Nanobody substitutions against an endo-polygalacturonase

The starting design is a nanobody modelled against endo-polygalacturonase from Diabrotica virgifera virgifera, which it grips mainly through CDR3 and CDR2. None of these binders has been made or assayed, so all structures and outcomes are predictions.

Target: MVFNGIKCTGSHGLSFSAGSNTNDHAKYATINNITFSNCELKDGAIGIHVKTKRGTGLITNVTYDHITMTGMQKDGIYINQDYGDVGNTTRDFQITNLKVSNVEGSIHGKGARAVHIVCNDKKCANWQWSNIDISGGAKDYCNFHPTGFDC

Starting design: QVQLQESGGGLVQAGGSLKLSCTASGLTDDITALGWFRQIARKKREFVASIGINSGRTNYLDSVKGRFIISRDDAKNTLYLQMNSLKPEDTAVYYCAALEDYGLSTNVDLYDYWGQGTQVTVSS

This is the structural model for those sequences.
Amino acid sequence: MVFNGIKCTGSHGLSFSAGSNTNDHAKYATINNITFSNCELKDGAIGIHVKTKRGTGLITNVTYDHITMTGMQKDGIYINQDYGDVGNTTRDFQITNLKVSNVEGSIHGKGARAVHIVCNDKKCANWQWSNIDISGGAKDYCNFHPTGFDC
Amino acid sequence: QVQLQESGGGLVQAGGSLKLSCTASGLTDDITALGWFRQIARKKREFVASIGINSGRTNYLDSVKGRFIISRDDAKNTLYLQMNSLKPEDTAVYYCAALEDYGLSTNVDLYDYWGQGTQVTVSS
């Protein structure tokens, strides 16, 4: 699936989520082969936001390429296996082959982070990132390190 | 729409206790945390305590840890702050806040919705 030329103002950004707030409805999920290209985001919350909750599954072959984001109020790029504060022990989704390239812009949130990665290094693999230039905010946080990005 | 209303502030002697309440309406599935912040006169709001909506995980400002207890009553949509062993330096306006689409944070700048505040004054 390809999302090309998206332009948004004041949105939640280029985001998707997997999993459940509770174990009662958690199911194995697969998200495969998604591309966001040539997108422009203004004055939103988070530019690029990958969210996983409770459950298991696979997120793979996801590409973000040529993304411009300006005036973000929260993080620029947030990859979060603990979305909705469901607990550290629930970081069970595999996130593999995540490619992020040619991302530029700015964030306005004083304590927000240009790049924020919360991922279990046993479940995250083969992330190739290049040419990331997002200004503003506090220090980046990465508990998992993509290839090609100095966090 | 999210609306927050604090109550329970007042004047108390040092060493005493107060319990603050915050009633919430319009909370959506995207609200991920609730918190208490305080503003000492002419200073920025500072983080006091937070609680995760789904996990119940809590965070506290170091200077209040062991003295303050954040809790929720989901049935009443009410957030509480039990404040024990109060000190004059705890004197402030206390604010209830809600965080959307993020997870947990102690960062005041990320919280999206705010109450009007309730004054707590601790006399020596």
């Amino acid at each position: 699936m390809v999302f090309n030329g998206i332009k948004c103002t004041g949105s939640h950004g280029l985001s998707f989520s997997a999993g459940s707030n509770t174990n009662d409805h958690a199911k194995y999920a697969t998200i495969n082969n998604i591309t966001f290209s040539n997108c422009e985001l203004k004055d939103g919350a988070i530019g690029i936001h990958v969210k996983t909750k409770r459950g298991t599954g696979l997120i793979t072959n996801v590409t973000y390429d040529h993304i411009t984001m300006t005036g973000m109020q929260k993080d620029g790029i947030y990859i979060n296996q603990d979305y909705g504060d469901v607990g550290n022990t629930t970081r069970d989704f595999q996130i593999t082959n995540l490619k992020v390239s040619n991302v530029e812009g700015s964030i306005h949130g004083k304590g927000a982070r240009a790049v924020h990665i919360v991922c279990n290094d046993k479940k995250c693999a083969n992330w190739q990132w290049s040419n990331i230039d997002i200004s503003g905010g506090a220090k980046d946080y990465c508990n998992f390190h993509p290839t090609g990005f100095d966090c | 729409q999210v609306q927050l209303q604090e109550s329970g502030g007042g004047l108390v002697q040092a060493g005493g206790s107060l319990k603050l309440s915050c009633t919430a309406s319009g909370l959506t599935d995207d609200i991920t945390a609730l918190g208490w912040f305080r503003q000492i006169a002419r200073k920025k709001r500072e983080f006091v305590a937070s609680i995760g909506i789904n996990s119940g995980r809590t965070n506290y400002l170091d200077s209040v840890k062991g003295r303050f207890i954040i809790s929720r009553d989901d049935a009443k949509n009410t957030l509480y702050l039990q404040m024990n062993s109060l000190k004059p330096e705890d004197t402030a306006v206390y604010y209830c806040a809600a965080l959307e689409d993020y997870g947990l944070s102690t960062n005041v700048d990320l919280y999206d919705y705010w109450g009007q505040g309730t004054q707590v004054t601790v006399s020596s």

Numbering is sequential along each chain, not by an antibody scheme. In CDR3, Y102 lies among target K74, D75, Y78 and H116, while D101 and D112 form salt bridges with target K51 and K74, respectively. CDR2 meets target N21 and the loop around target D85.

Q: What does D30->L + N54->Y do to the starting design?

A: The result is a better predicted binder and becomes the running best. Binder Y54 trades the asparagine's hydrogen bond to target G84 for bonds to target N21 and the target's own R54, and reaches target V86. Binder L30 only grazes the surface. The ring's wider reach may help, but neither substitution is tested alone.

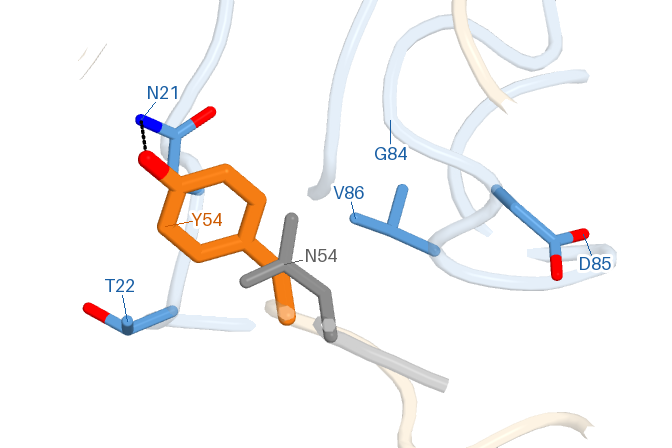
N54->Y, with the old side chain gray, the new one orange, and target N21, T22, G84, D85 and V86 blue. The close-ups each come from a single predicted structure, whose polar contacts are dashed; the text follows the consensus of the predictions, so the two can differ.

Q: How does L34->M + D109->E + L110->F fare?

A: This is a better predicted binder, and all three substitutions carry forward. Binder F110 keeps the leucine's contact with target K74, adds a backbone hydrogen bond to it, and covers target G111 and A112. The longer binder E109 rests against target K110, while binder position 34 has no lasting contact either way. Fuller coverage plausibly explains the shared gain.

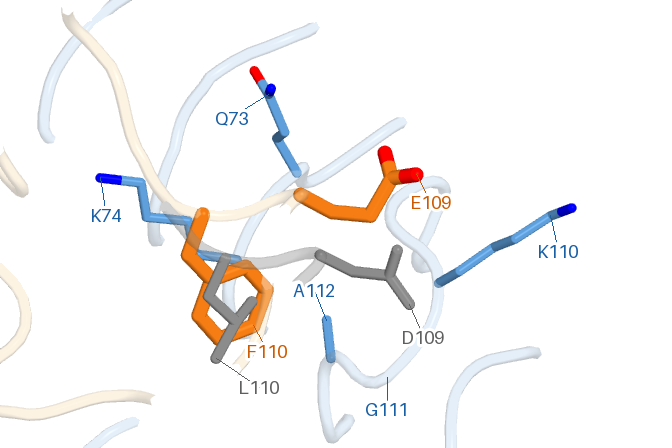
L110->F and D109->E near target Q73, K74, K110, G111 and A112.

Q: What follows from D101->N + L104->F + N107->S?

A: The step yields a poorer predicted binder and is dropped. Neutral binder N101 still hydrogen-bonds to target K51, but loses the salt bridge and the bonds to target H12 and Y83. Binder F104 and S107 keep their predecessors' contacts, so the missing charge is the likeliest cause, though unproven.

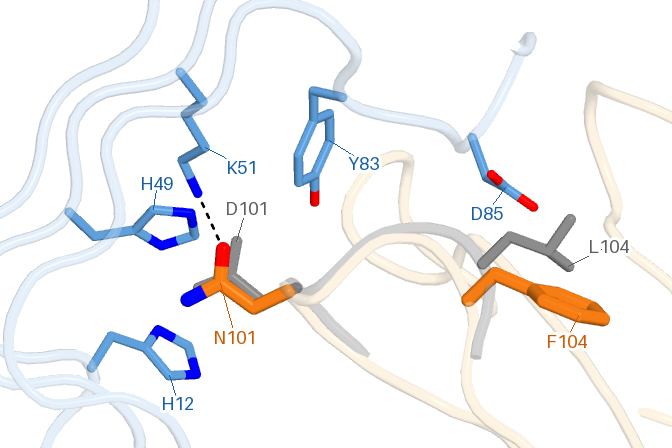
D101->N and L104->F near target H12, H49, K51, Y83 and D85.

Q: What about Y102->E + L104->I?

A: The variant is a far poorer predicted binder, with no reliable placement on the target. Binder Y102 had nestled against target K74, D75 and Y78. Glutamate removes that ring and could put a negative charge beside target D75, although binder I104 may also contribute.

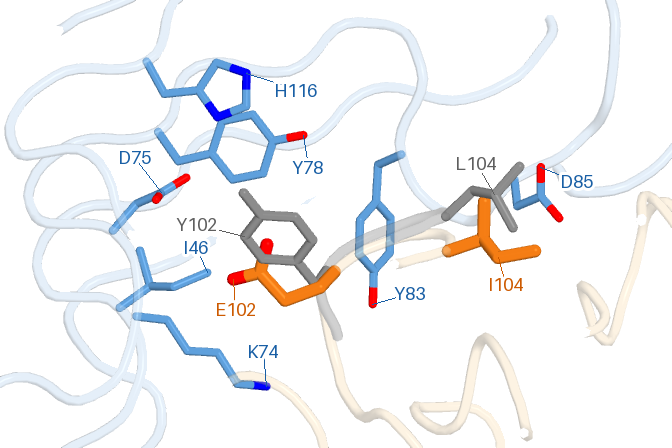
Y102->E and L104->I near target I46, K74, D75, Y78, Y83, D85 and H116.

Q: What happens with Y102->G alone?

A: It too makes a far poorer predicted binder, whose position is uncertain. Glycine offers neither the ring's packing nor the hydrogen bonds to target D75 and H116, and it makes the loop more flexible. This side chain appears to be an anchor.

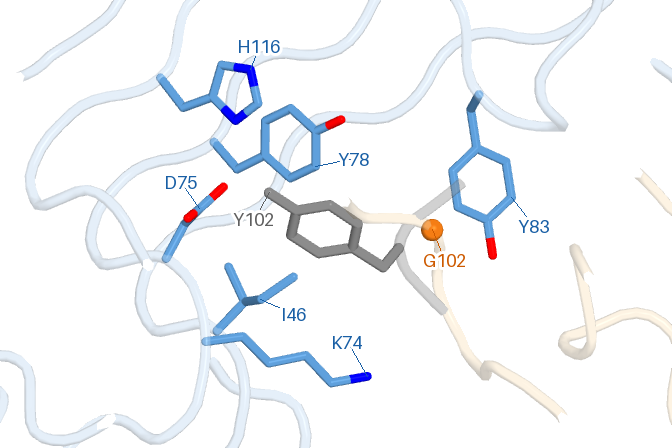
Y102->G near target I46, K74, D75, Y78, Y83 and H116.

Q: And with Y102->F?

A: Predicted binding is about the same, and the running best keeps its tyrosine. Binder F102 loses the hydrogen bonds but still sits against target K74, D75 and Y78, and also touches target I46. The ring seems to matter more than the hydroxyl.

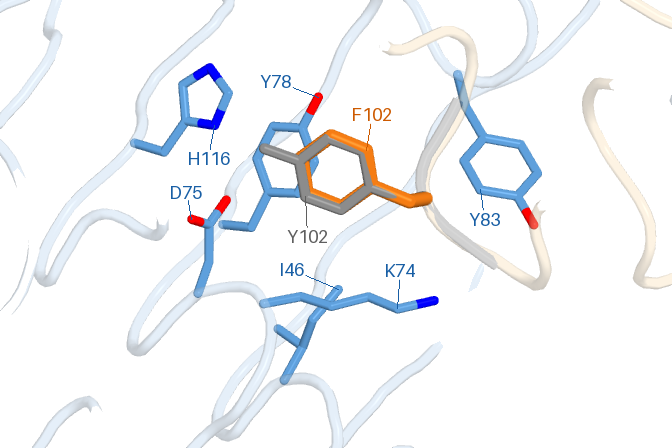
Y102->F near target I46, K74, D75, Y78, Y83 and H116.

Q: What is the effect of T32->Y in CDR1?

A: A poorer predicted binder results, and threonine stays. The tyrosine extends binder position 32's contact from target Y83 to G84 and V86, while binder Y54 loses its backbone hydrogen bond to target R54. The added bulk may nudge CDR2 aside, so more contact need not help.

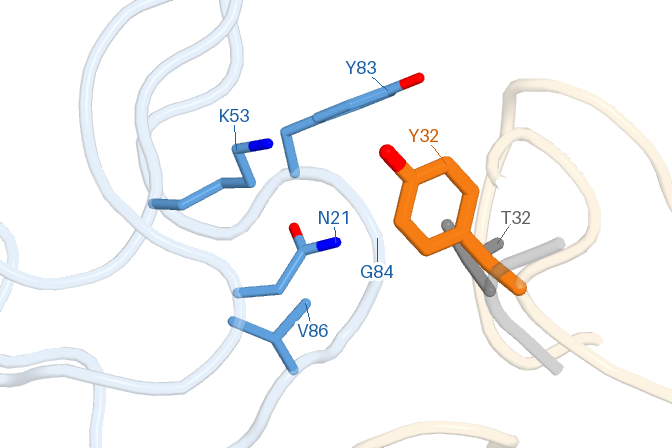
T32->Y near target N21, K53, Y83, G84 and V86.

Q: How does G103->F turn out?

A: It gives a better predicted binder, the new running best. The glycine only brushed target Y83 and G84, whereas binder F103 leans on target H116. Around target D85, binder R57 loses its salt bridge and S55 a hydrogen bond, but binder R57 and L104 gain hydrogen bonds. The ring probably fills unused space.

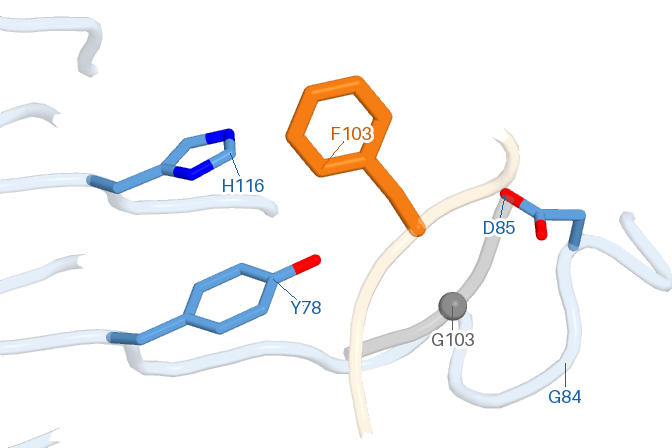
G103->F near target Y78, G84, D85 and H116.

Q: Where does R57->Y lead?

A: It leads to a far poorer predicted binder and is discarded. Binder R57 hydrogen-bonded to the backbone of target D85, while the tyrosine finds no stable partner. Binder L104 also loses its bond to that aspartate. A long, positive side chain seems better suited to this acidic loop.

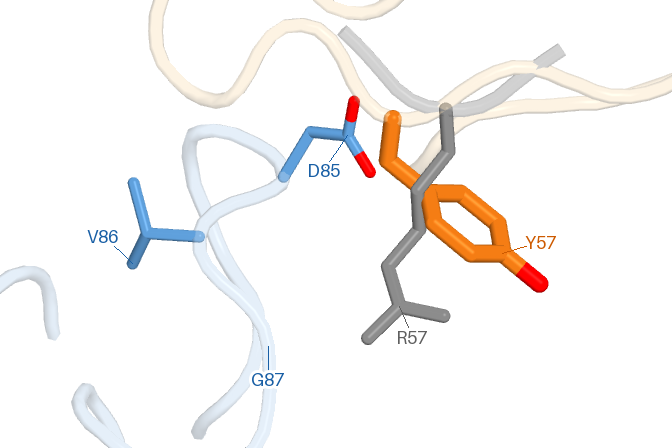
R57->Y near target D85, V86 and G87.

Q: What does S55->H do?

A: The design becomes a far poorer predicted binder, so serine stays. Binder S55 fitted against target D85 and V86, but histidine keeps only the first. Neighbouring binder Y54 loses its hold on target T22 and R54, suggesting too little room for a ring at binder position 55.

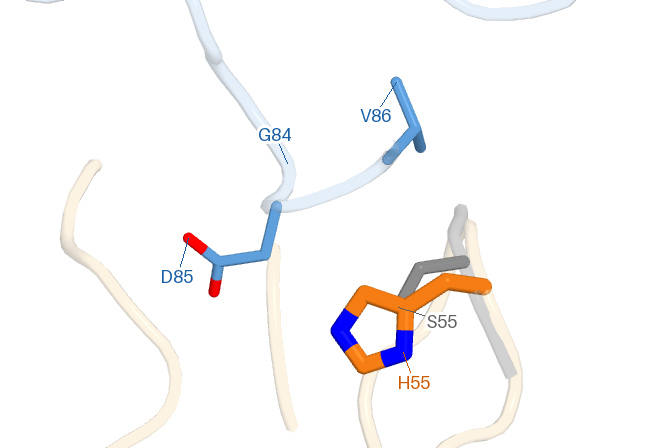
S55->H near target G84, D85 and V86.

Q: How does E100->Q + D101->Y + F110->Y compare?

A: This far poorer predicted binder cannot be placed with confidence. Binder E100 had hydrogen-bonded to target H12, and binder D101 had engaged target H49, K51 and Y83. Both charges disappear, and binder position 110 gains a hydroxyl. Losing the salt bridge may matter, as with D101->N, but the causes cannot be separated.

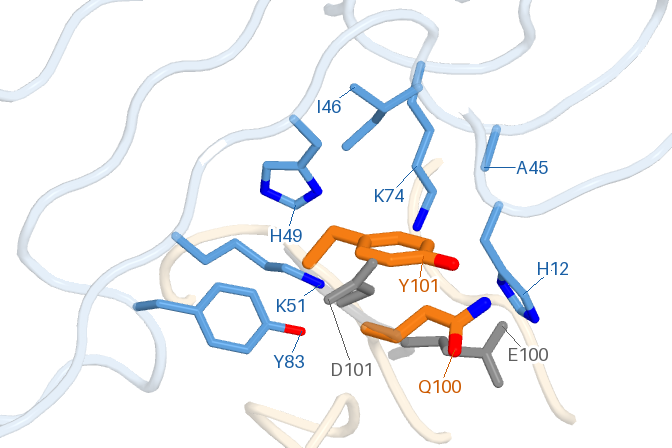
D101->Y and E100->Q near target H12, A45, I46, H49, K51, K74 and Y83.

Q: What comes of Y54->R + Y102->F?

A: The pair makes a poorer predicted binder and is not kept. The binder's new arginine touches target N21 and hydrogen-bonds to target G84, but lacks the tyrosine's links to target T22 and R54. Binder F102 keeps the ring contacts, without the bond to target D75. Since Y102->F changed little earlier, the arginine is the likelier cause.

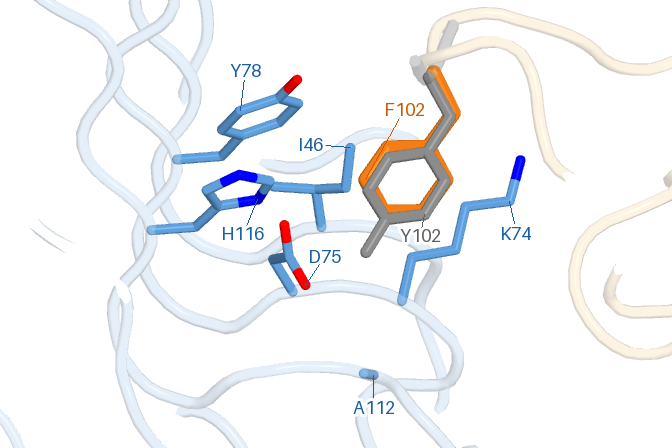
Y102->F near target I46, K74, D75, Y78, A112 and H116.

Q: What does V108->A bring?

A: It is neither a better nor a poorer predicted binder to any clear degree, and valine stays. Neither side chain stays in touch with the target. Adjacent binder E109 gains contacts with target G109, K110 and G111, without evident benefit.

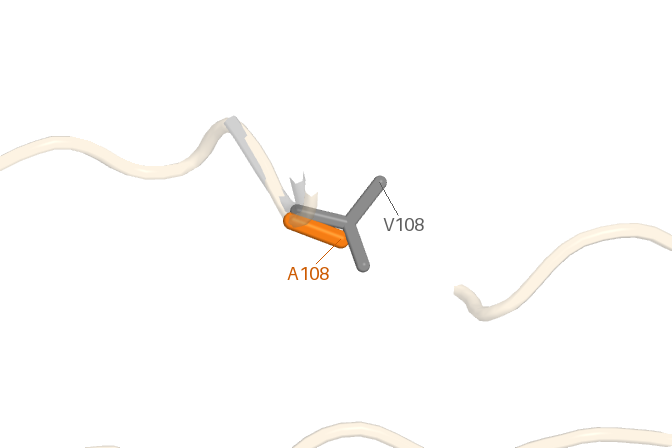
V108->A, with no target residue close enough to be drawn.

Q: What is the outcome of T32->N + Y102->F + D112->E?

A: The combination is a far poorer predicted binder with no dependable binding position. Binder T32 had rested on target Y83, and binder D112 had paired with target K74. As Y102->F was tolerated alone, the more polar asparagine or the longer acid may be responsible, but neither is isolated.

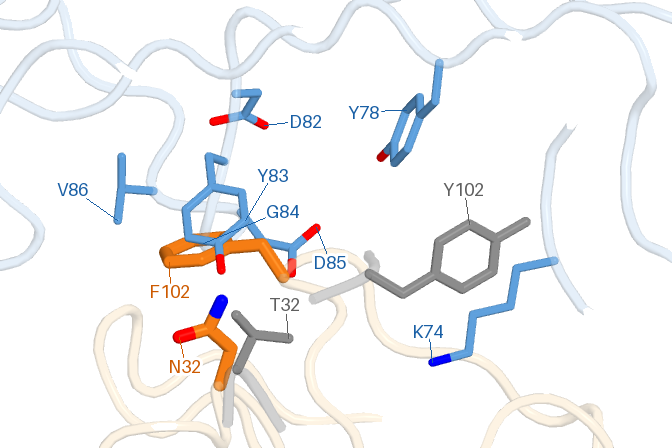
Y102->F and T32->N, laid onto the earlier design's pose, near target K74, Y78, D82, Y83, G84, D85 and V86.

Q: What happens with Y54->L + S55->E + R57->Y?

A: Out comes a far poorer predicted binder, again without a trustworthy placement. Leucine cannot make binder Y54's hydrogen bond to target N21, and binder E55 would bring negative charge beside target D85. R57->Y was already very costly alone, so the other shares are unknown.

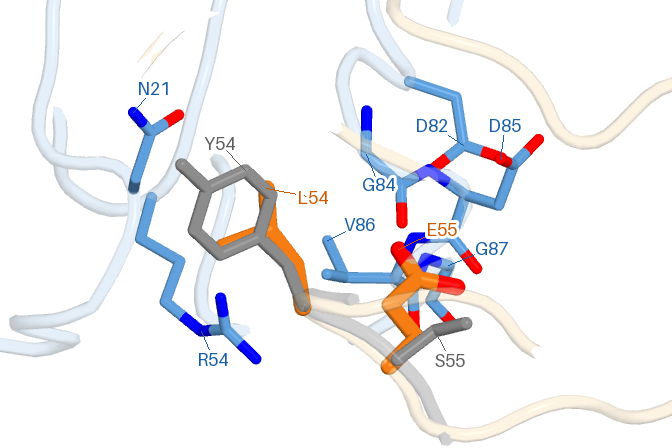
Y54->L and S55->E, laid onto the earlier design's pose, near target N21, R54, D82, G84, D85, V86 and G87.

The best design overall carries D30->L + L34->M + N54->Y + G103->F + D109->E + L110->F. It is a far better predicted binder than the start, with a confidently modelled interface.

Final design: QVQLQESGGGLVQAGGSLKLSCTASGLTDLITAMGWFRQIARKKREFVASIGIYSGRTNYLDSVKGRFIISRDDAKNTLYLQMNSLKPEDTAVYYCAALEDYFLSTNVEFYDYWGQGTQVTVSS

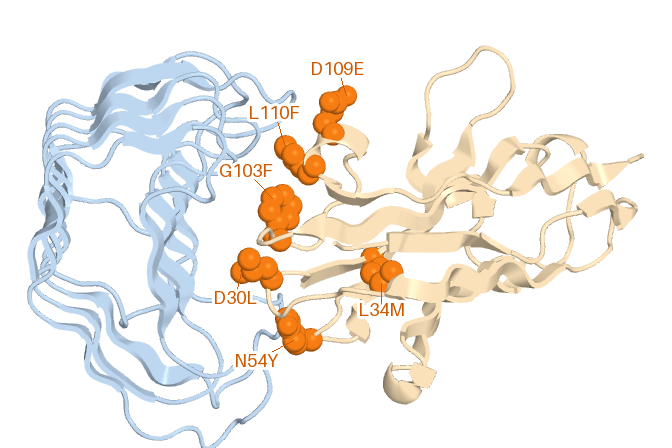
The final complex, with the target pale blue, the binder pale orange, and side chains that differ from the start as orange spheres.

The predictions favor an aromatic CDR3: tyrosine or phenylalanine at binder position 102 among target I46, K74, D75 and Y78, and phenylalanine at 103 against target H116. With less direct evidence, they favor binder F110 over target G111 and A112, and binder D101 and D112 opposite target K51 and K74.

In CDR2, they favor binder Y54 beside target N21, with small S55 and positive R57 at the target's D85 loop. They argue against removing the ring at binder position 102, against the rings tried at 32, 55 and 57, and, more tentatively, against neutralizing 101.